# Fitting a minibinder to a DUF5405 protein

The starting design is an 88-residue minibinder with no reliably predicted position on its target, a DUF5405 domain-containing protein from Enterobacterales. Every structure here, and every verdict on whether a change helps, harms or preserves binding, is computed rather than measured.

Target sequence, possibly one domain of the protein: MRKIINSHLAITVQEKTKNRPRRLVLETSHTHAGITSWGVLAIYDRKVMLLRDLVSECVGRFVDGNPQFNESDYLLLVEQLAGLYLEALRELNWTGA

Starting binder: SKEKRENRLLALFIEHLVIAVAARFIEDPEEKKRVLEEEKEEAIKALKNMSPELKERNKRVVEKLLERIPDDPMDKALVSFKKAVINA

Predicted starting complex, target first:
Amino acid sequence: MRKIINSHLAITVQEKTKNRPRRLVLETSHTHAGITSWGVLAIYDRKVMLLRDLVSECVGRFVDGNPQFNESDYLLLVEQLAGLYLEALRELNWTGA
Amino acid sequence: SKEKRENRLLALFIEHLVIAVAARFIEDPEEKKRVLEEEKEEAIKALKNMSPELKERNKRVVEKLLERIPDDPMDKALVSFKKAVINA
Repeated sequence: MRKIINSHLAITVQEKTKNRPRRLVLETSHTHAGITSWGVLAIYDRKVMLLRDLVSECVGRFVDGNPQFNESDYLLLVEQLAGLYLEALRELNWTGA
Repeated sequence: SKEKRENRLLALFIEHLVIAVAARFIEDPEEKKRVLEEEKEEAIKALKNMSPELKERNKRVVEKLLERIPDDPMDKALVSFKKAVINA
């Protein structure tokens, strides 16, 4: 089941089958003609690698959207990332059963 | 621009700091240690790539960010991370 983290990132756990192990999927949204769809950004076998890329994507998008930001902008970014990463960690820990 | 490049250097440091904080929740002690060592190295590298002026400005930001990490003396890897980043 897809867990939407924010407007452009989501996590999906693909349950194992007889032919492959469980996979963790980081997805990004694309909007075309007013329609939003989700595409695979990367696939992982370890939770920490997904979290690394999730944080990296959020930071990159924030920086690209705010080319002139100051100390208070960085503190705001940390608060936003802490919330998003805790949600992602909770989803990964709780859906891994 | 120089401002955009400088912002990306600080953002890169923040990325590694957040991942290091996330590593507190890694259950496997071997993976936790590996992640924290890798993130420590990357955070220090990001700081070293900054100009002296940017480094001084970011020192204040780094100190404020490190204050948000809980002090847990039993988490030796995280304590080592905080000390190394402060002294970089």

Each mutant is made from the best design so far, called the reference, and compared with it. Residues belong to the binder unless identified as the target's.

## Helix 1 and its surroundings

Q: Val18 lies in helix 1, with no contacts that can be trusted in the starting model. What does p.Val18Thr do?

A: Predicted binding is stronger, and this mutant becomes the reference. Thr18 rests against target Val55 and Val78. Threonine keeps valine's compact, branched shape while trading a methyl for a hydroxyl, though these nonpolar contacts do not explain why that helps.

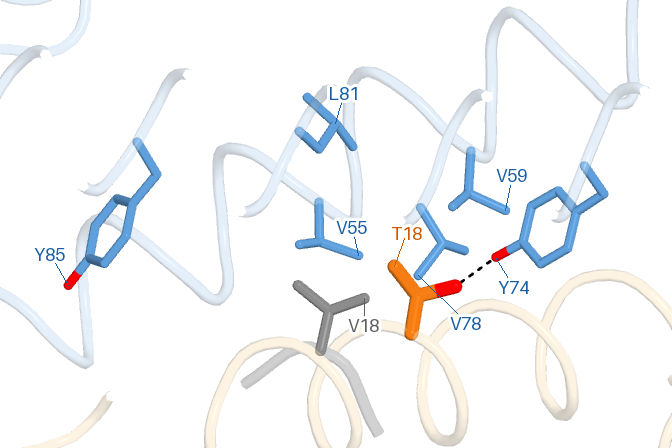
The p.Val18Thr site, with the old side chain in gray, the new one in orange, and target residues including Val55, Val78 and Leu81 in blue. Here and below, any dashes link polar atoms that lie close in one sampled model; the description keeps to bonds found in a majority of the models.

Q: At the end of helix 1, Phe25 leans on target Leu86. How does p.Phe25Asp fare?

A: The mutant is expected to be a much stronger binder, and the replacement is kept. Asp25 still touches target Leu86 and adds a salt bridge to target Lys47. Elsewhere, Val61 meets target Leu75, while Val21 leaves target Val78. The likely benefit is the charge pairing, which phenylalanine cannot offer.

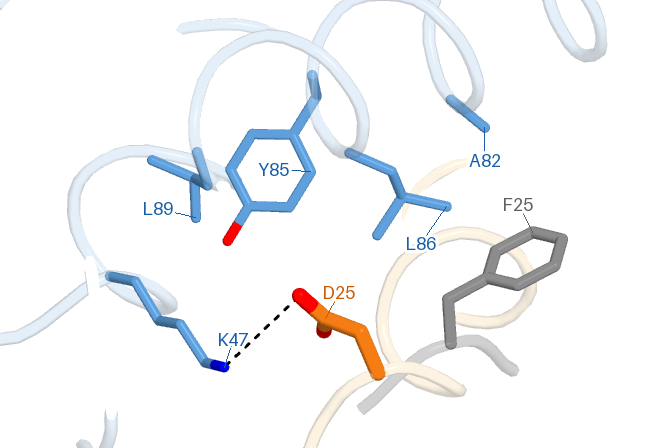
The p.Phe25Asp site with target Lys47, Tyr85 and Leu86.

Q: Ile26, in the loop after helix 1, contacts target Val48. What follows from p.Ile26Arg?

A: Predicted binding is far weaker, so Ile26 stays. The binder can no longer be placed reliably. Arginine may sacrifice a hydrophobic contact while bringing positive charge near target Lys47, but there is no dependable structure to confirm this.

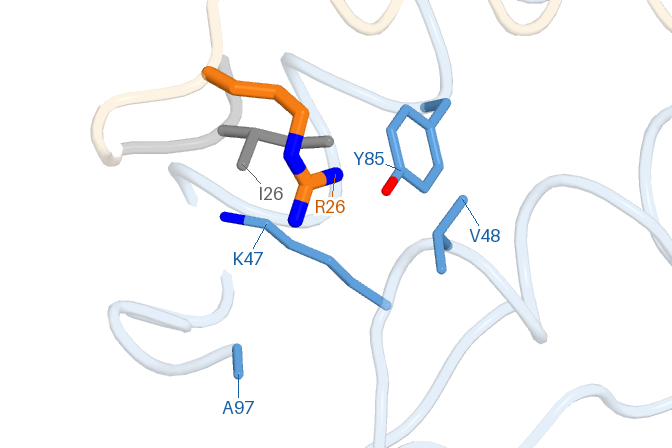
The p.Ile26Arg site with target Lys47, Val48 and Tyr85.

Q: Asp25 pairs with target Lys47 and touches target Leu86. What happens with p.Asp25Met?

A: The replacement is predicted to impair binding severely and is dropped. Methionine reaches target Leu86 but cannot form the salt bridge. Thr18, Ala22 and Val61 also lose contact with target Leu81, Ala82 and Leu75, respectively, suggesting that the charge pair helps seat the wider interface.

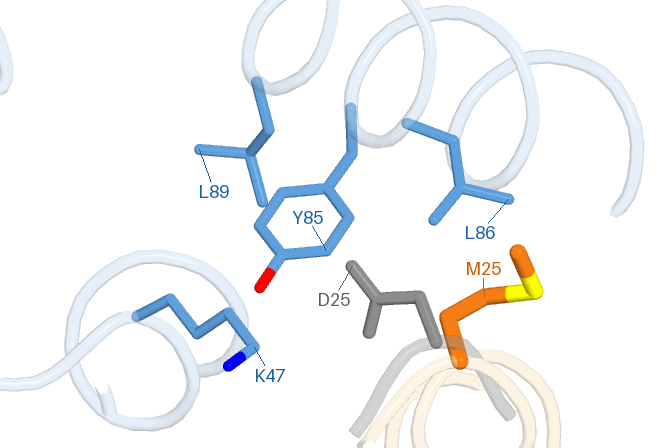
The p.Asp25Met site with target Lys47, Leu86 and Leu89.

Q: Val35, in helix 2, sits against target Val48. How does p.Val35Leu compare?

A: It is expected to be a much weaker binder, and Val35 remains. Leucine keeps the same partner and Val61 gains target Tyr74, but the salt bridge from Glu31 to target Arg46 disappears. The longer side chain may nudge helix 2 out of position.

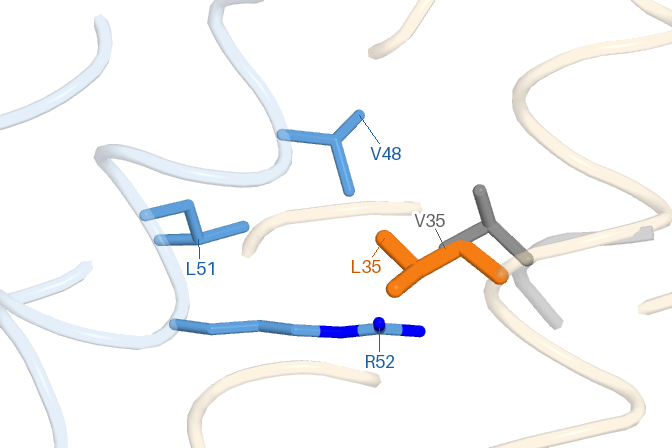
The p.Val35Leu site with target Val48, Leu51 and Arg52.

Q: Back in helix 1, Arg24 only grazes target Leu86. What is the effect of p.Arg24Met?

A: Predicted binding is much weaker, and the reference stands. Met24 has no persistent target contact, although Ile14 picks up target Phe69 and Val61 picks up target Tyr74. The contacts do not account for so large a loss.

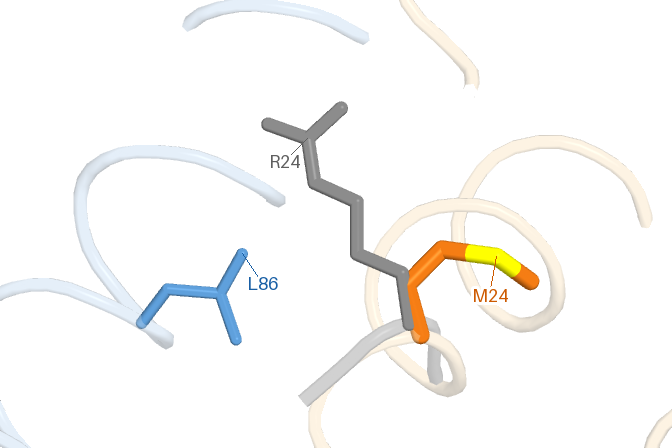
The p.Arg24Met site with target Leu86.

## Along the contact face of helix 1

Q: Ile14 in helix 1 touches target Tyr74, while Lys82 in helix 4 has no lasting target contact. What does p.Ile14Met + p.Lys82Met do?

A: The pair is predicted to improve binding greatly, and both replacements are carried forward. Met14 nestles among target Val59, Phe62 and Tyr74, while Met82 finds no regular partner. Leu10 gains target Val63, Leu17 gains target Val78, and Arg57 hydrogen-bonds to the backbone of target Phe69. Packing of Val35 against target Val48 and of Lys64 against target Leu75 is lost.

Flexible Met14 plausibly fills this hydrophobic patch better than branched isoleucine, but neither replacement is tested alone, so the credit belongs to the pair.

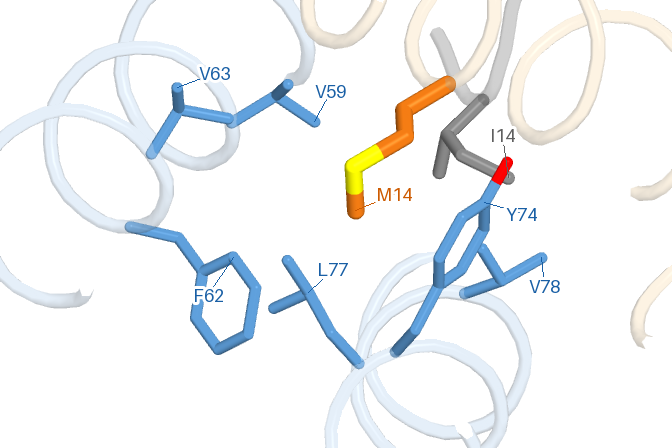
The p.Ile14Met site with target Val59, Phe62 and Tyr74.

Q: Glu15 lies along target Val55, Ser56 and Val59. Asp25 touches target Leu86 and holds target Lys47 through packing, a salt bridge and a backbone hydrogen bond. What about p.Glu15Met + p.Asp25His?

A: Predicted binding is far weaker, and neither is kept. Met15 contacts target Arg52 and Val55, while His25 retains only target Leu86. Ala11, Ile19 and Glu31 part from target Val63, Val55 and Arg46, respectively. Losing the acid at position 25 is a likely cause, given p.Asp25Met, though Met15 may contribute.

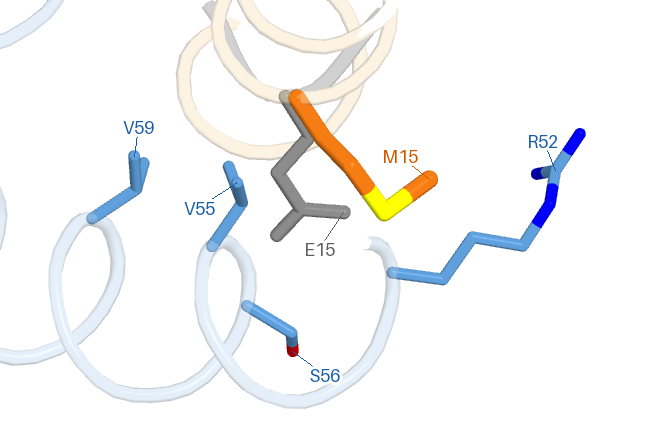
The p.Glu15Met site with target Arg52, Val55, Ser56 and Val59.

Q: Thr18 now sits against target Val55 and Leu81. How does p.Thr18Gln turn out?

A: This is expected to be a much weaker binder, so threonine stays. Glutamine keeps those partners, touches target Val78 and hydrogen-bonds to its backbone. However, Leu10, Ala11 and Leu17 lose target Tyr74, Val63 and Val78, respectively. The longer side chain seems to gain its contacts by displacing its neighbours.

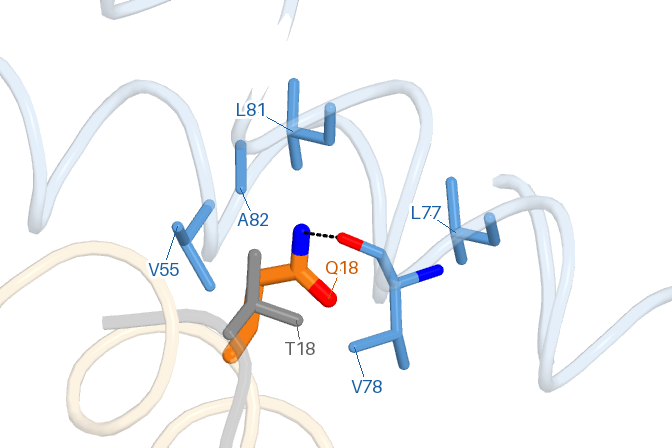
The p.Thr18Gln site with target Val55, Val78 and Leu81.

Q: Val21 touches target Ala82, and Ala22 fits against target Leu51, Ala82 and Tyr85. What comes of p.Val21Phe + p.Ala22Ile?

A: Together they are predicted to impair binding sharply, and both are discarded. Phe21 reaches target Leu75 and Val78, while Ile22 keeps alanine's partners. Thr18 trades target Leu81 for hydrogen bonding with target Tyr74, and Met14 gains target Phe69. Leu10 and Leu17 lose target Tyr74 and Val78, respectively. Added bulk probably shifts the helix, though either replacement could be responsible.

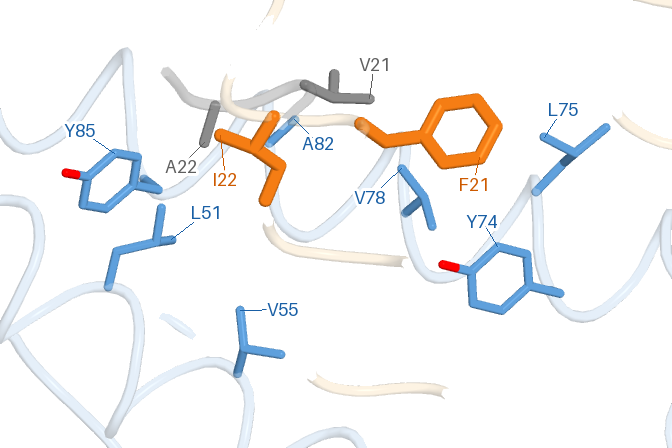
The p.Val21Phe + p.Ala22Ile sites with target Leu51, Leu75, Val78, Ala82 and Tyr85.

Q: Asp25 still forms its salt bridge with target Lys47 and adjoins target Leu86. What does p.Asp25Lys do?

A: Predicted binding is much weaker, and aspartate is retained. Lys25 touches only target Leu86. Contacts rearrange along helix 1: Ile19, for example, exchanges target Leu51 for target Tyr85, and Glu15 loses target Val59. Reversing the charge probably turns attraction to target Lys47 into repulsion.

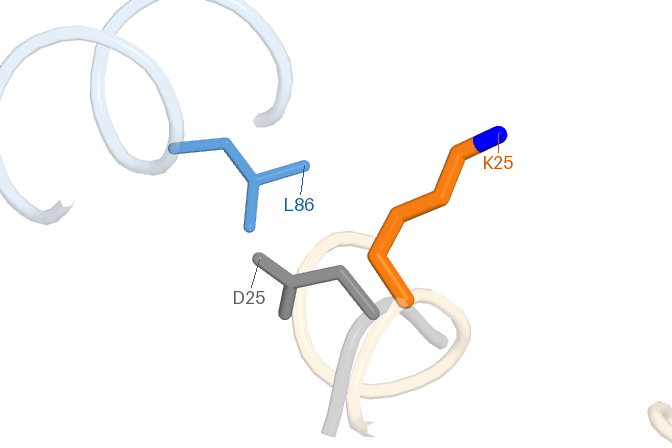
The p.Asp25Lys site with target Leu86, the old binder overlaid on the new pose.

## Across helices 1, 2 and 3

Q: Ala11 in helix 1 meets target Val63, and Arg60 in helix 3 lies against target Glu71 in a salt bridge. How does p.Ala11Trp + p.Arg60Lys fare?

A: The mutant is expected to be a weaker binder and is set aside. Trp11 rests on target Val59 and Gly60 instead. Lys60 makes no stable target contact, and Lys64 also loses its salt bridge to target Glu71. Tryptophan's bulk or lysine's shorter reach could be the cause, and this mutant cannot separate them.

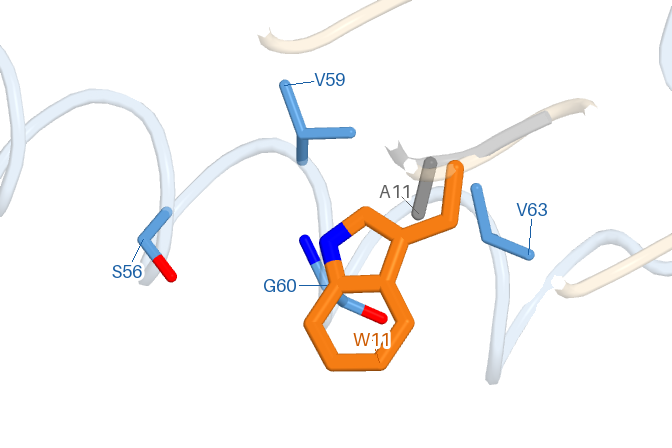
The p.Ala11Trp site with target Val59, Gly60 and Val63.

Q: Asn58, in helix 3, touches target Tyr74 and hydrogen-bonds to it. What follows from p.Asn58Phe?

A: Predicted binding is weaker, so Asn58 stays. The new ring contacts target Phe69 and Tyr74, Val21 gains target Val78, and Arg57 gains target Glu71. That extra packing apparently fails to repay the lost hydrogen bond and a broken salt bridge between Lys64 and target Glu71.

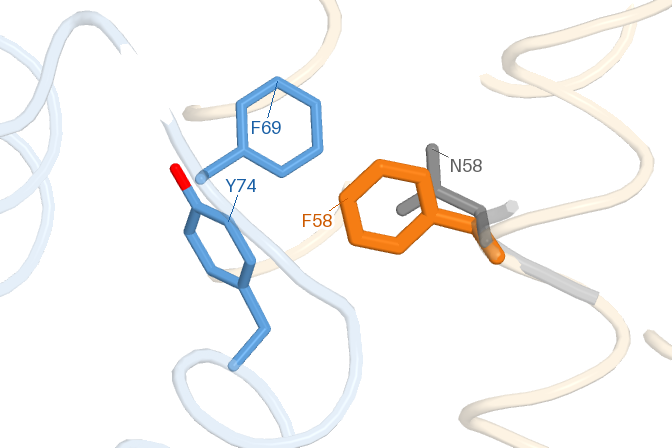
The p.Asn58Phe site with target Phe69 and Tyr74.

Q: Glu39, in helix 2, forms a salt bridge with target Arg52. What happens with p.Glu39Asn?

A: Predicted binding is essentially unchanged, and the reference keeps Glu39. Asn39 has no consistent target partner. The bridge may be dispensable because neighbouring Glu38 also pairs with target Arg52 in the reference.

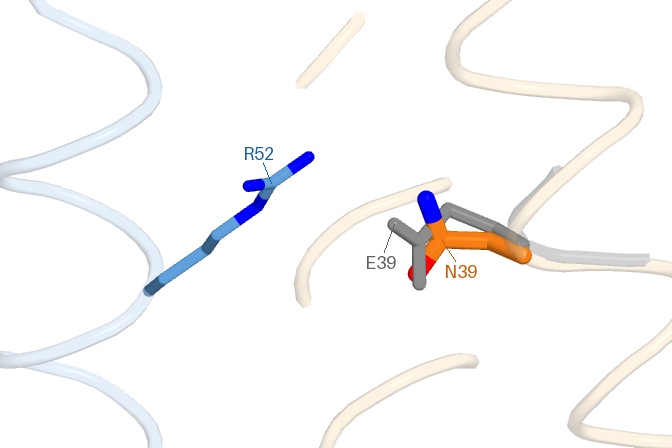
The p.Glu39Asn site with target Arg52.

Q: Leu65, in helix 3, lies across target Leu75, Val78 and Glu79. What is the effect of p.Leu65Gln?

A: It is predicted to impair binding and is not adopted. Gln65 keeps only target Leu75. Ala11 and Ile19 lose target Val63 and Val55, respectively, and Asp25 loses its backbone hydrogen bond to target Lys47. A polar amide probably suits this largely hydrophobic surface less well than leucine.

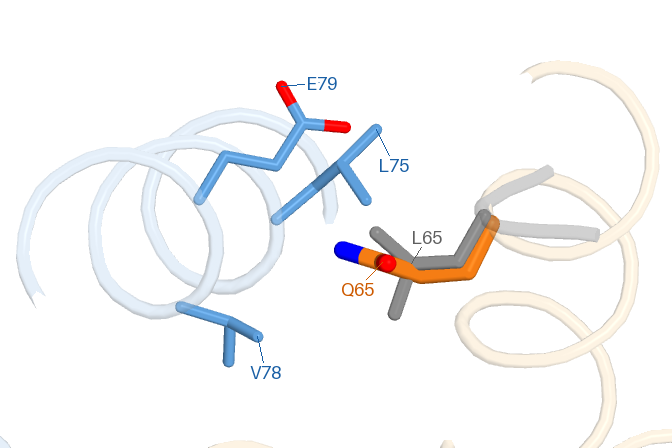
The p.Leu65Gln site with target Leu75, Val78 and Glu79.

Q: In the middle of helix 1, Thr18 contacts target Val55 and Leu81. How does p.Thr18Leu compare?

A: Predicted binding is far weaker, leaving Thr18 in place. Leucine adds target Val78, but Ala11, Ile19 and Ala22 lose target Val63, Val55 and Ala82, respectively. Since polar glutamine and nonpolar leucine both disturb their neighbours, size is the likely problem.

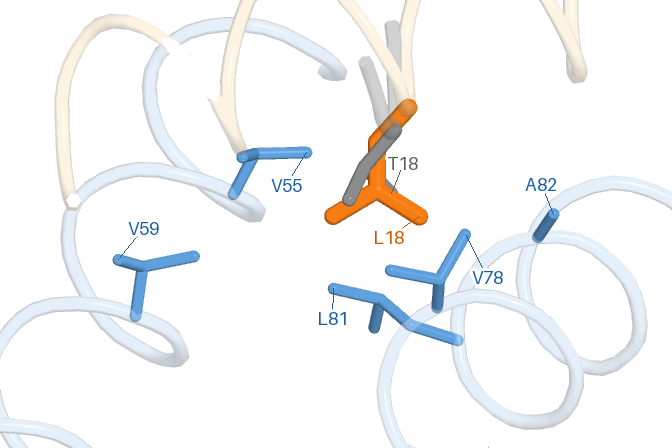
The p.Thr18Leu site with target Val55, Val78 and Leu81.

Q: Leu10, early in helix 1, touches target Val63, Phe69 and Tyr74. What does p.Leu10Arg do?

A: The mutant is expected to bind about as well as the reference, which keeps Leu10. Arg10 touches target Phe69, hydrogen-bonds to its backbone and forms a salt bridge with target Glu71. Glu3 gains a hydrogen bond to target Gln68, and Asn7 to the backbone of target Pro67. Meanwhile, Ala11, Leu17 and Arg57 lose target Val63, Val78 and Phe69, respectively. The gains and losses appear to cancel.

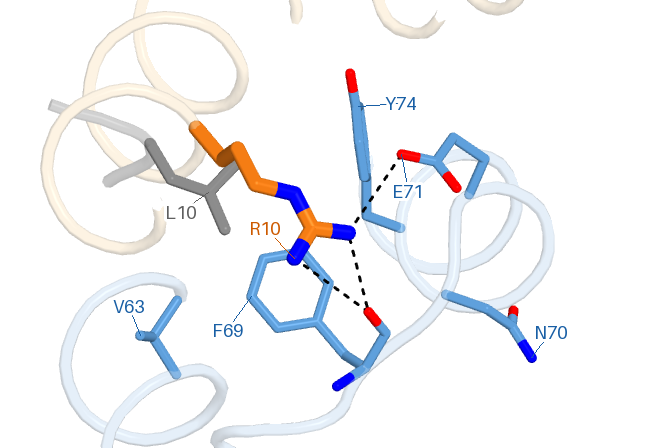
The p.Leu10Arg site with target Val63, Phe69, Glu71 and Tyr74.

## The whole interface

The best design is p.Ile14Met + p.Val18Thr + p.Phe25Asp + p.Lys82Met. Its predicted binding is far stronger than that of the start, and its interface is modelled with confidence.

Final binder: SKEKRENRLLALFMEHLTIAVAARDIEDPEEKKRVLEEEKEEAIKALKNMSPELKERNKRVVEKLLERIPDDPMDKALVSFMKAVINA

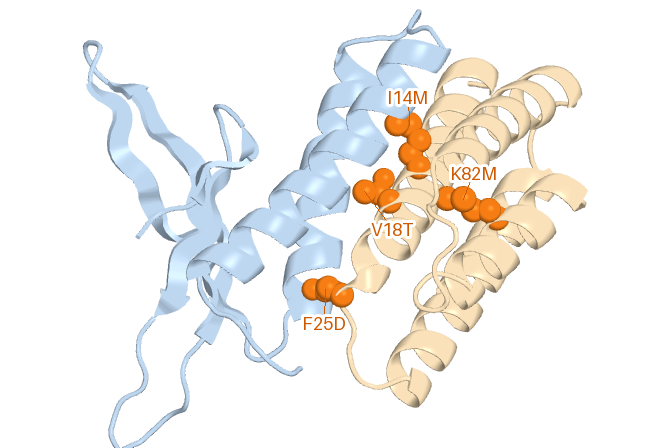
The final complex, with the target in pale blue, the binder in pale orange and the side chains that differ from the start as orange spheres.

The predictions favor a binder that lays helix 1 closely along the target's hydrophobic helical face. That means compact threonine at position 18, small residues at 21 and 22, and probably flexible methionine at 14, although the evidence for 14, 21 and 22 comes from paired replacements. At position 25 they favor aspartate, whose negative charge complements target Lys47. Ile26, Val35 and Arg24 are worth keeping, the last for unclear reasons.

Helix 3 supplies a second strip of contact. Here the predictions favor hydrogen-bonding Asn58 beside target Tyr74, hydrophobic Leu65 against target Leu75 and Val78, and possibly arginine at 60 facing target Glu71. Elsewhere there is some freedom, with arginine tolerated at position 10 and asparagine at 39.

The changes to avoid, by these predictions, are removing the negative charge at 25, placing positive charge at 25 or 26, and crowding the middle of helix 1. A larger side chain there can add contacts of its own while costing its neighbours theirs.